Q: The target is a DNA-binding response regulator from a Calditrichota bacterium, possibly a single domain: MKKIKLLVSSRPKLLSEVIRNLINSQLDMEVVGEVLDPLQLYLYIQKTHVHGIVITPLNANGEPKICSILLNEQHHLKILTLSSKSEAAYLYQFGMKRLRIDDPSPQSIIDTLRSVCDNSNGYQTLLVG

The starting design is a 64-residue minibinder: SAADRLLREVDEKMYEVLIDGEPDRALLLEVARLLRRVLSGKYDPTIKRLAEKLAEIFEPLARQ

Modelled complex:
Amino acid sequence: MKKIKLLVSSRPKLLSEVIRNLINSQLDMEVVGEVLDPLQLYLYIQKTHVHGIVITPLNANGEPKICSILLNEQHHLKILTLSSKSEAAYLYQFGMKRLRIDDPSPQSIIDTLRSVCDNSNGYQTLLVG
Amino acid sequence: SAADRLLREVDEKMYEVLIDGEPDRALLLEVARLLRRVLSGKYDPTIKRLAEKLAEIFEPLARQ
């Protein structure tokens, strides 16, 4: 069974642990790294193939500028943002308006990641673009 | 090392700018200055490529 490979860029540490455990409890997913800092995150995606990234801002749930930077580097990435202070999560995909996910739950987060990353199961999907 | 400390400072301030903040002009100016120091230093080429991309985003804002 091929697994969806995800990075977690989460502060604080307890939230990172919750997200890691949630993802790793799924048979079809795994957290391949936990990377907090923007330079290290950029370096990681240059060296390691990942399908998506979960980012959790500490304070405001604005539109993190890092999302467009990473998507411009690797168009296949799917980026989910969520904050403990927000009623919504957001999904960012290259060339698309962000998708708002109201009242996110562990299940809806997992279902979203599964849905959008499942179509990235090989280089054939990447060659369409 | 001094090179490592600069990168950590850059990363900390970029977190506020890129991930979890609403940066004011003073923070943008400071990040732009730090990025110029990275570009003039001896760093891994991948780090310098990122610093170049980020400088292209922040320098117009920092010149205001």

Where do they meet?

A: Binder helices 1 and 3 cover a hydrophobic patch formed by the target's Pro38, Leu39, Tyr42, Ile66 and Ile69, bordered by charged residues and the Pro57–Asn59 loop. All structures and binding effects here are computed, not measured.

Q: What does Met14Phe do in the first round?

A: Met14, in helix 1, rests against target Pro38 and Leu39. The mutation ranks worse. No reliable binding pose emerges, perhaps because the rigid ring fits poorly there.

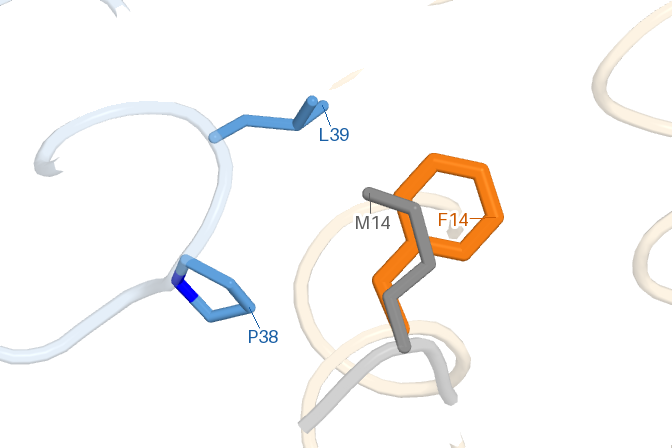
Met14Phe beside target Pro38 and Leu39, with the old side chain gray, the new one orange and target residues blue. Throughout, dashed lines are the polar contacts of just the one model drawn; the discussion ignores those that don't recur across predictions.

Q: And Tyr15Asp with Ile19Glu?

A: On the same helix, Tyr15 touches target Arg11 and Pro38, and Ile19 touches target Pro38 and Ile66. The pair is predicted to be damaging. Its placement is uncertain, but burying two acids would probably be costly.

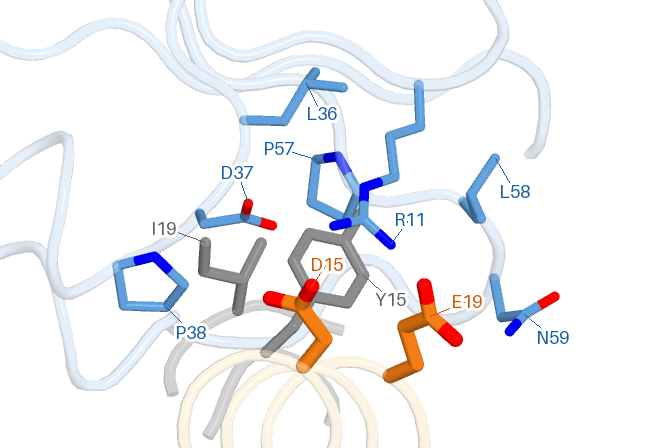
Tyr15Asp and Ile19Glu overlaid on the earlier pose, near target Arg11, Pro38 and Pro57.

Q: What about Asp11Asn?

A: Binder Asp11 sits by the like-charged target Asp37 and hydrogen-bonds to the target's Leu39 backbone. The swap is predicted to be tolerated, without gain, so the starting design remains the current lead. Asparagine keeps that bond and reaches target Pro38, which binder Leu18 and Ile19 stop touching.

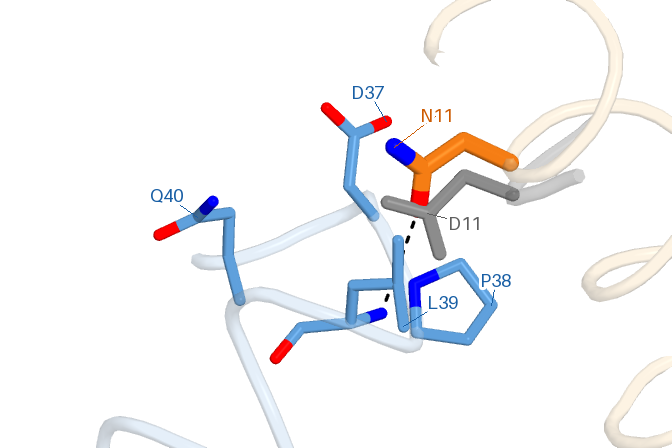
Asp11Asn beside target Asp37, Pro38 and Leu39.

Q: How do Met14Ile and Ile47Tyr fare?

A: Met14 lies on target Pro38 and Leu39, while Ile47, in helix 3, has no stable contact. This variant is expected to reduce affinity. It lacks a dependable pose, and neither mutation can be singled out.

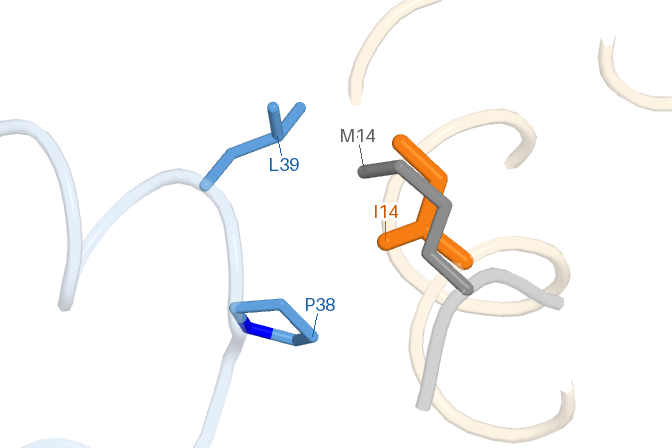
Met14Ile beside target Pro38 and Leu39.

Q: And Met14Lys with Tyr15Phe?

A: Both original residues touch target Pro38, with Met14 also on target Leu39 and Tyr15 on target Arg11. The combination ranks worse, with no convincing pose. A charge on the hydrophobic patch may be responsible, though the lost hydroxyl could matter too.

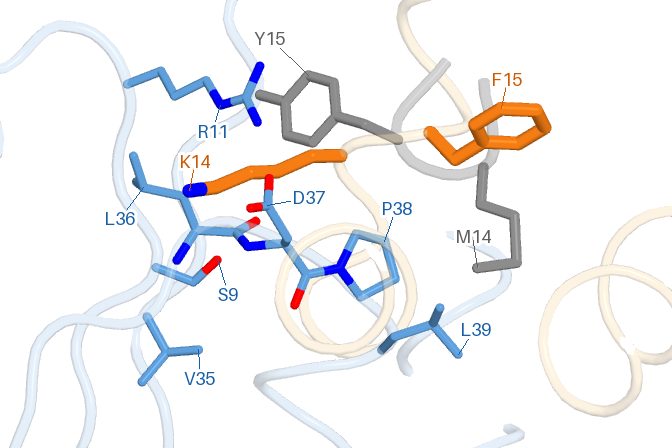
Met14Lys and Tyr15Phe overlaid on the earlier pose, near target Arg11, Pro38 and Leu39.

Q: What happens with Asp20Glu and Leu54Phe?

A: Asp20 hydrogen-bonds to the target loop at Leu58 and Asn59, and Leu54, in helix 3, only grazes target Ile69. The pair is predicted to bind better and becomes the current lead. Glutamate keeps the loop bonds and adds one through its own backbone, while phenylalanine spans target Leu39, Tyr42 and Ile69, plausibly filling spare room. Binder Glu12 also gains a salt bridge to target Arg11. Either mutation could be responsible.

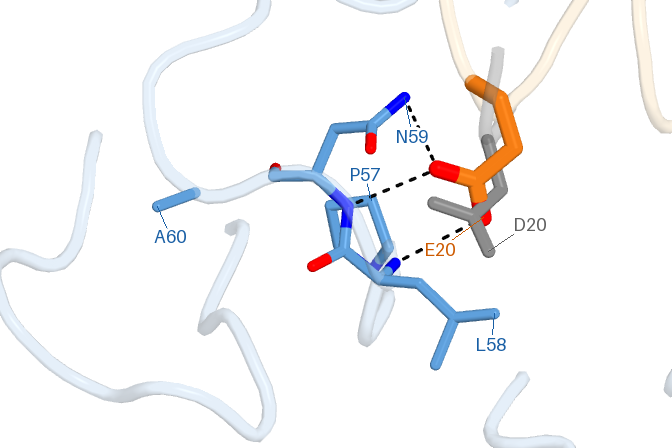
Asp20Glu beside target Pro57, Leu58 and Asn59.

Q: What about Met14Leu with Glu20Arg?

A: Met14 contacts target Pro38 and Leu39, and Glu20 holds the target loop. Changing both is predicted to be damaging. No trustworthy pose results. Arginine cannot accept hydrogen bonds as a carboxylate does, but losing methionine may also count.

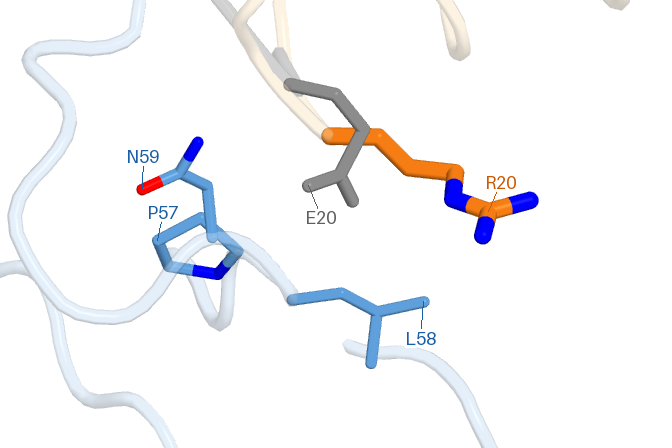
Glu20Arg beside target Pro57, Leu58 and Asn59.

Q: And Asp11Asn together with Thr46Asp?

A: Asp11 still lies against target Asp37, and Thr46, in helix 3, brushes target Leu43. This design ranks far better and takes over as the current lead. Asn11 hydrogen-bonds to the target's Leu39 backbone, and Asp46 forms a salt bridge with target Lys47. Removing a repulsion while adding an attraction probably helps. Asp11Asn alone is neutral in the starting design, which hints at Asp46, but the backgrounds differ.

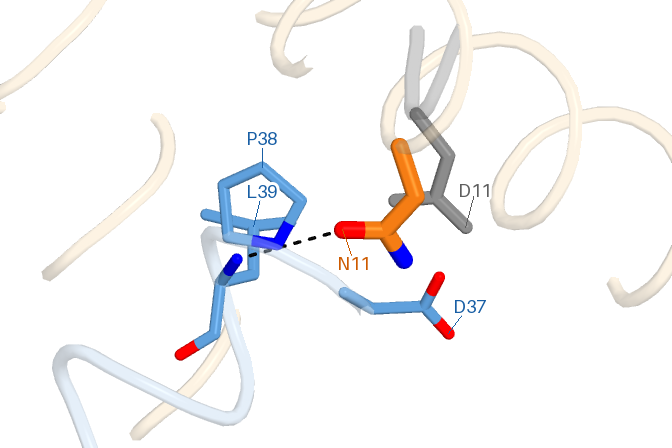
Asp11Asn near target Asp37, Pro38 and Leu39.

Q: What does Leu61Tyr do?

A: Leu61, in helix 3, makes no lasting target contact. The mutation is expected to reduce affinity. Tyrosine makes none either, so the contacts leave this unexplained.

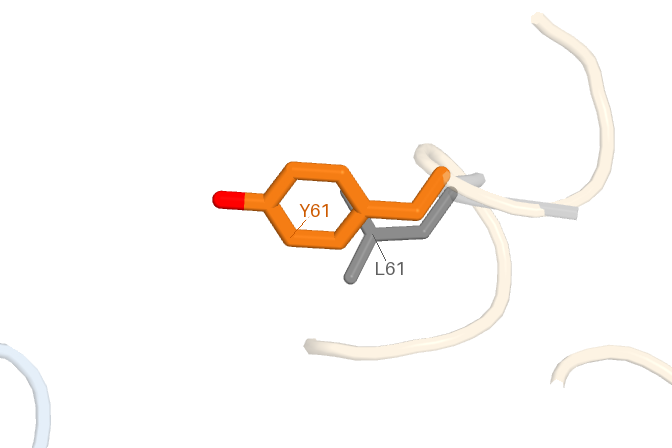
Leu61Tyr, with no target residue close enough to draw.

Q: How about Leu18Ile with Leu50Met?

A: Leu18 pairs its backbone with those of target Lys65 and Ile66, while Leu50 leans on target Tyr42 and Leu43. The variant ranks worse. Isoleucine retains the backbone bonds and methionine additionally reaches target Gln46, but binder Lys53 loses a hydrogen bond to target Tyr42. Extra contacts need not mean a better fit, and the cause is unclear.

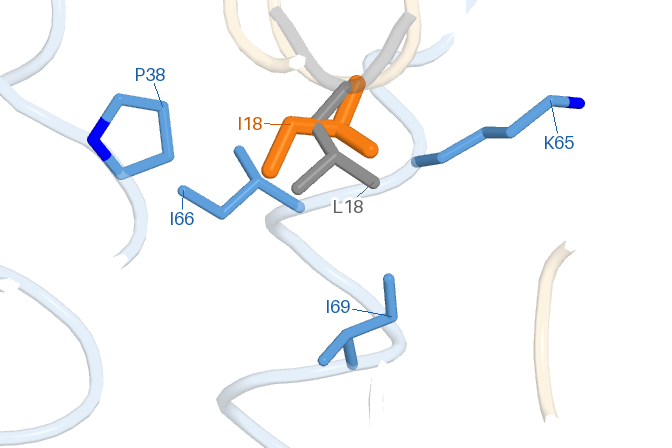
Leu18Ile among target Pro38, Lys65, Ile66 and Ile69.

Q: And Leu50Gly?

A: This removes the helix 3 side chain lying on target Tyr42 and Leu43. It is predicted to be advantageous and joins the current lead. Glycine only skims the target, while binder Leu18 and Ile19 gain contact with target Pro38, and Asn11 shifts its hydrogen bond to target Asp37. Less bulk may let the binder settle differently. Binder Lys53 loses its bond here too, so that loss alone hardly explains the previous round.

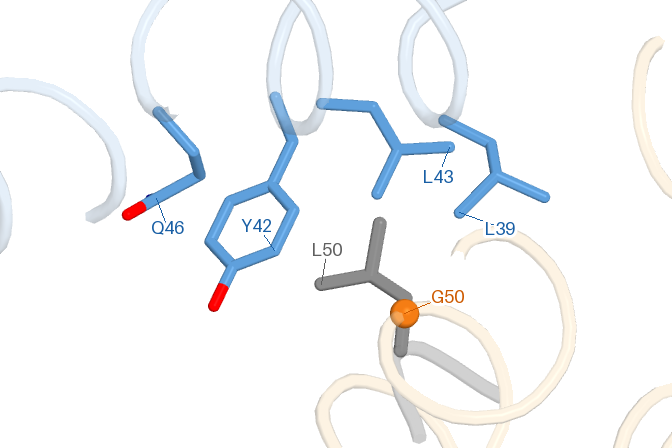
Leu50Gly beside target Leu39, Tyr42 and Leu43.

Q: What about Tyr15His with Leu39Ala on the binder?

A: Tyr15 touches target Arg11 and Pro38, whereas the binder's own Leu39, in helix 2, has no regular target partner. The ranking hardly moves, and neither is kept. Histidine preserves both contacts and hydrogen-bonds to target Arg11, suggesting another polar ring can serve.

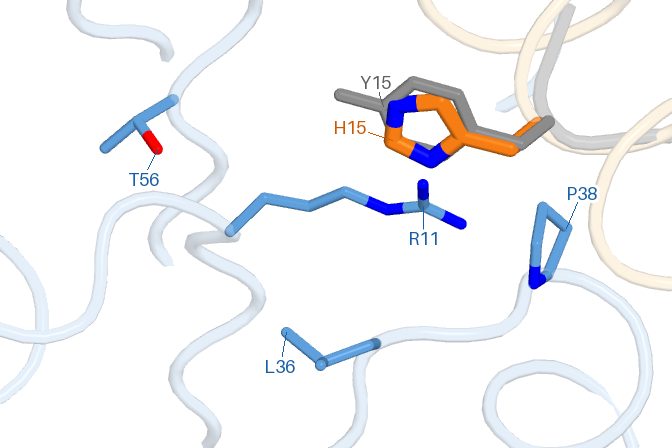
Tyr15His beside target Arg11 and Pro38.

Q: How does Ile19Val fare?

A: Ile19 nestles among target Pro38, Pro57 and Ile66. Valine is predicted to be tolerated but is not carried forward. It retains only the target Pro57 contact, so the others may contribute little.

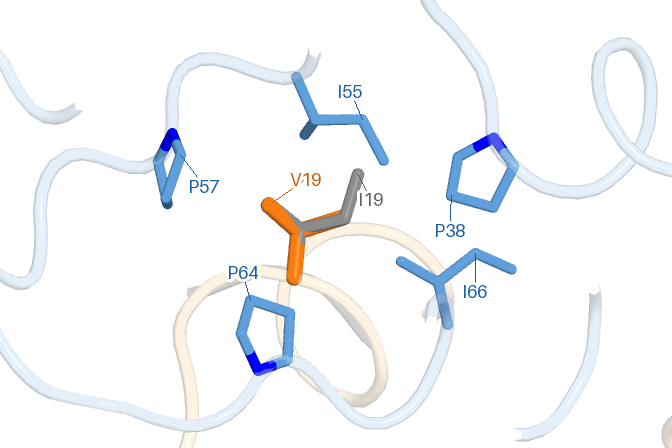
Ile19Val near target Pro38, Pro57 and Ile66.

Q: And Lys48Arg?

A: Lys48, in helix 3, has no persistent target contact. Predicted binding is about unchanged, and the current lead stands. Arginine keeps the charge and likewise stays clear, which probably explains this.

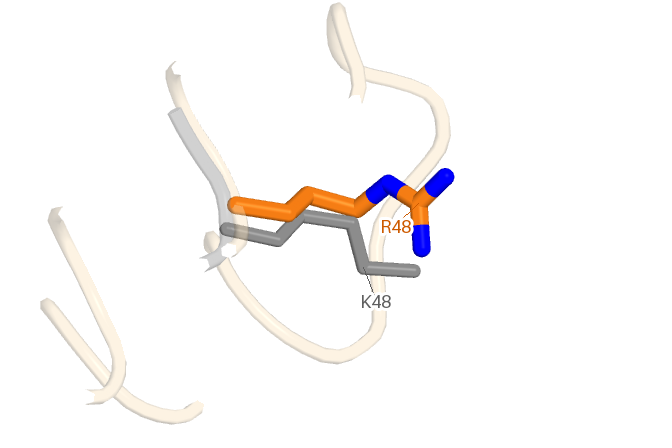
Lys48Arg, with no target residue near enough to show.

Q: What do Leu7Phe and Phe54Trp do?

A: Leu7, in helix 1, scarcely reaches target Leu39, while Phe54 covers target Leu39, Tyr42 and Ile69. The pair ranks far worse. Phe7 meets target Asp37 and Leu39, and Trp54 hydrogen-bonds to the target's Pro38 backbone but loses target Tyr42. Either larger side chain might crowd the interface.

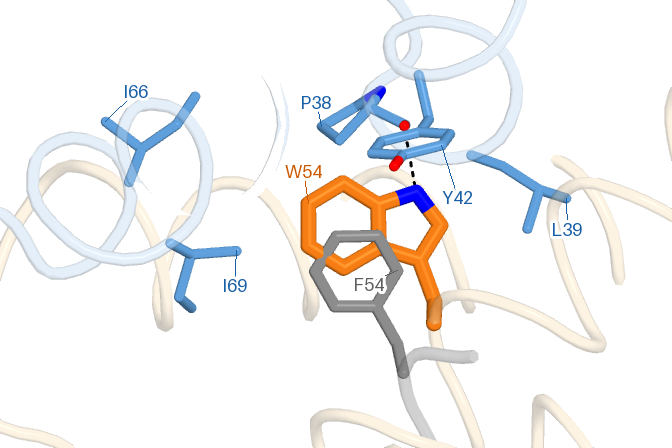
Phe54Trp among target Pro38, Leu39, Tyr42 and Ile69.

Q: And Glu20Asp with Phe54Val?

A: Glu20 bonds to target Leu58 and Asn59, and Phe54 bridges the hydrophobic patch. A large drop in affinity is expected. Aspartate still bonds to the loop backbone, but valine touches only target Tyr42. Lost hydrophobic packing is a plausible cause, though the shorter acid may contribute.

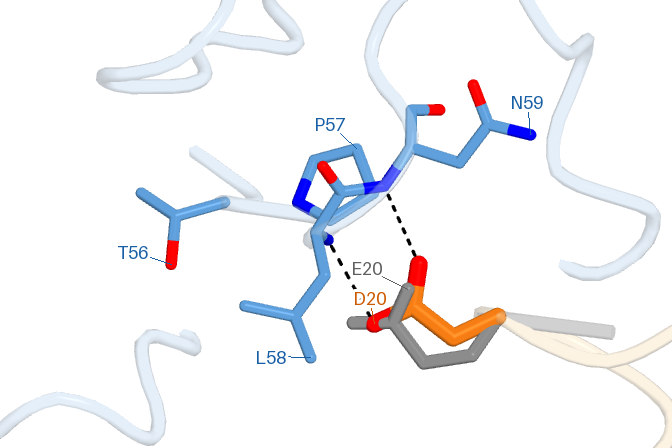
Glu20Asp beside target Pro57, Leu58 and Asn59.

Q: Which design ranks best overall?

A: The one carrying Asp11Asn, Asp20Glu, Thr46Asp, Leu50Gly and Leu54Phe, which has a confidently modelled interface and is predicted to bind far better than the start: SAADRLLREVNEKMYEVLIEGEPDRALLLEVARLLRRVLSGKYDPDIKRGAEKFAEIFEPLARQ

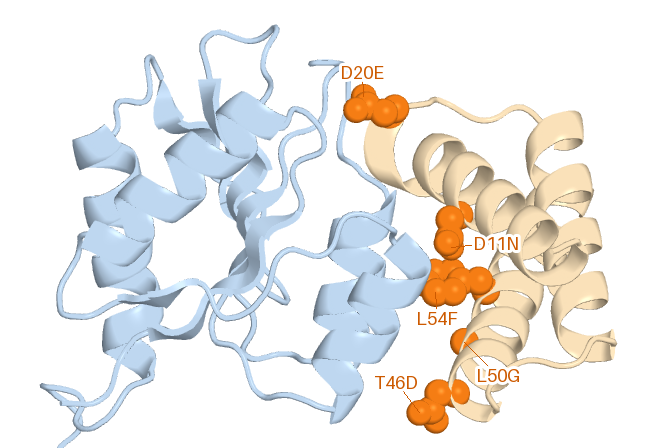
The final complex, with the target pale blue, the binder pale orange and side chains that differ from the start as orange spheres.

Q: What does this target want from a binder?

A: On binder helix 1, the predictions favor neutral Asn11 beside target Asp37, Glu12 opposite target Arg11, Met14 on target Leu39, and a ring such as tyrosine or histidine at 15. They also favor Leu18 pairing with the target backbone, a branched hydrophobic residue at 19, and Glu20 on the target's Leu58–Asn59 backbone.

On helix 3, they favor Phe54 and Ile57 over the hydrophobic patch, minimal bulk at 50, and salt bridges from Asp46 and Lys53 to target Lys47 and Glu73, respectively. They argue against replacing Met14, putting acids at 15 and 19, arginine at 20 or tyrosine at 61, and enlarging or shrinking Phe54, although most of those warnings rest on paired mutations.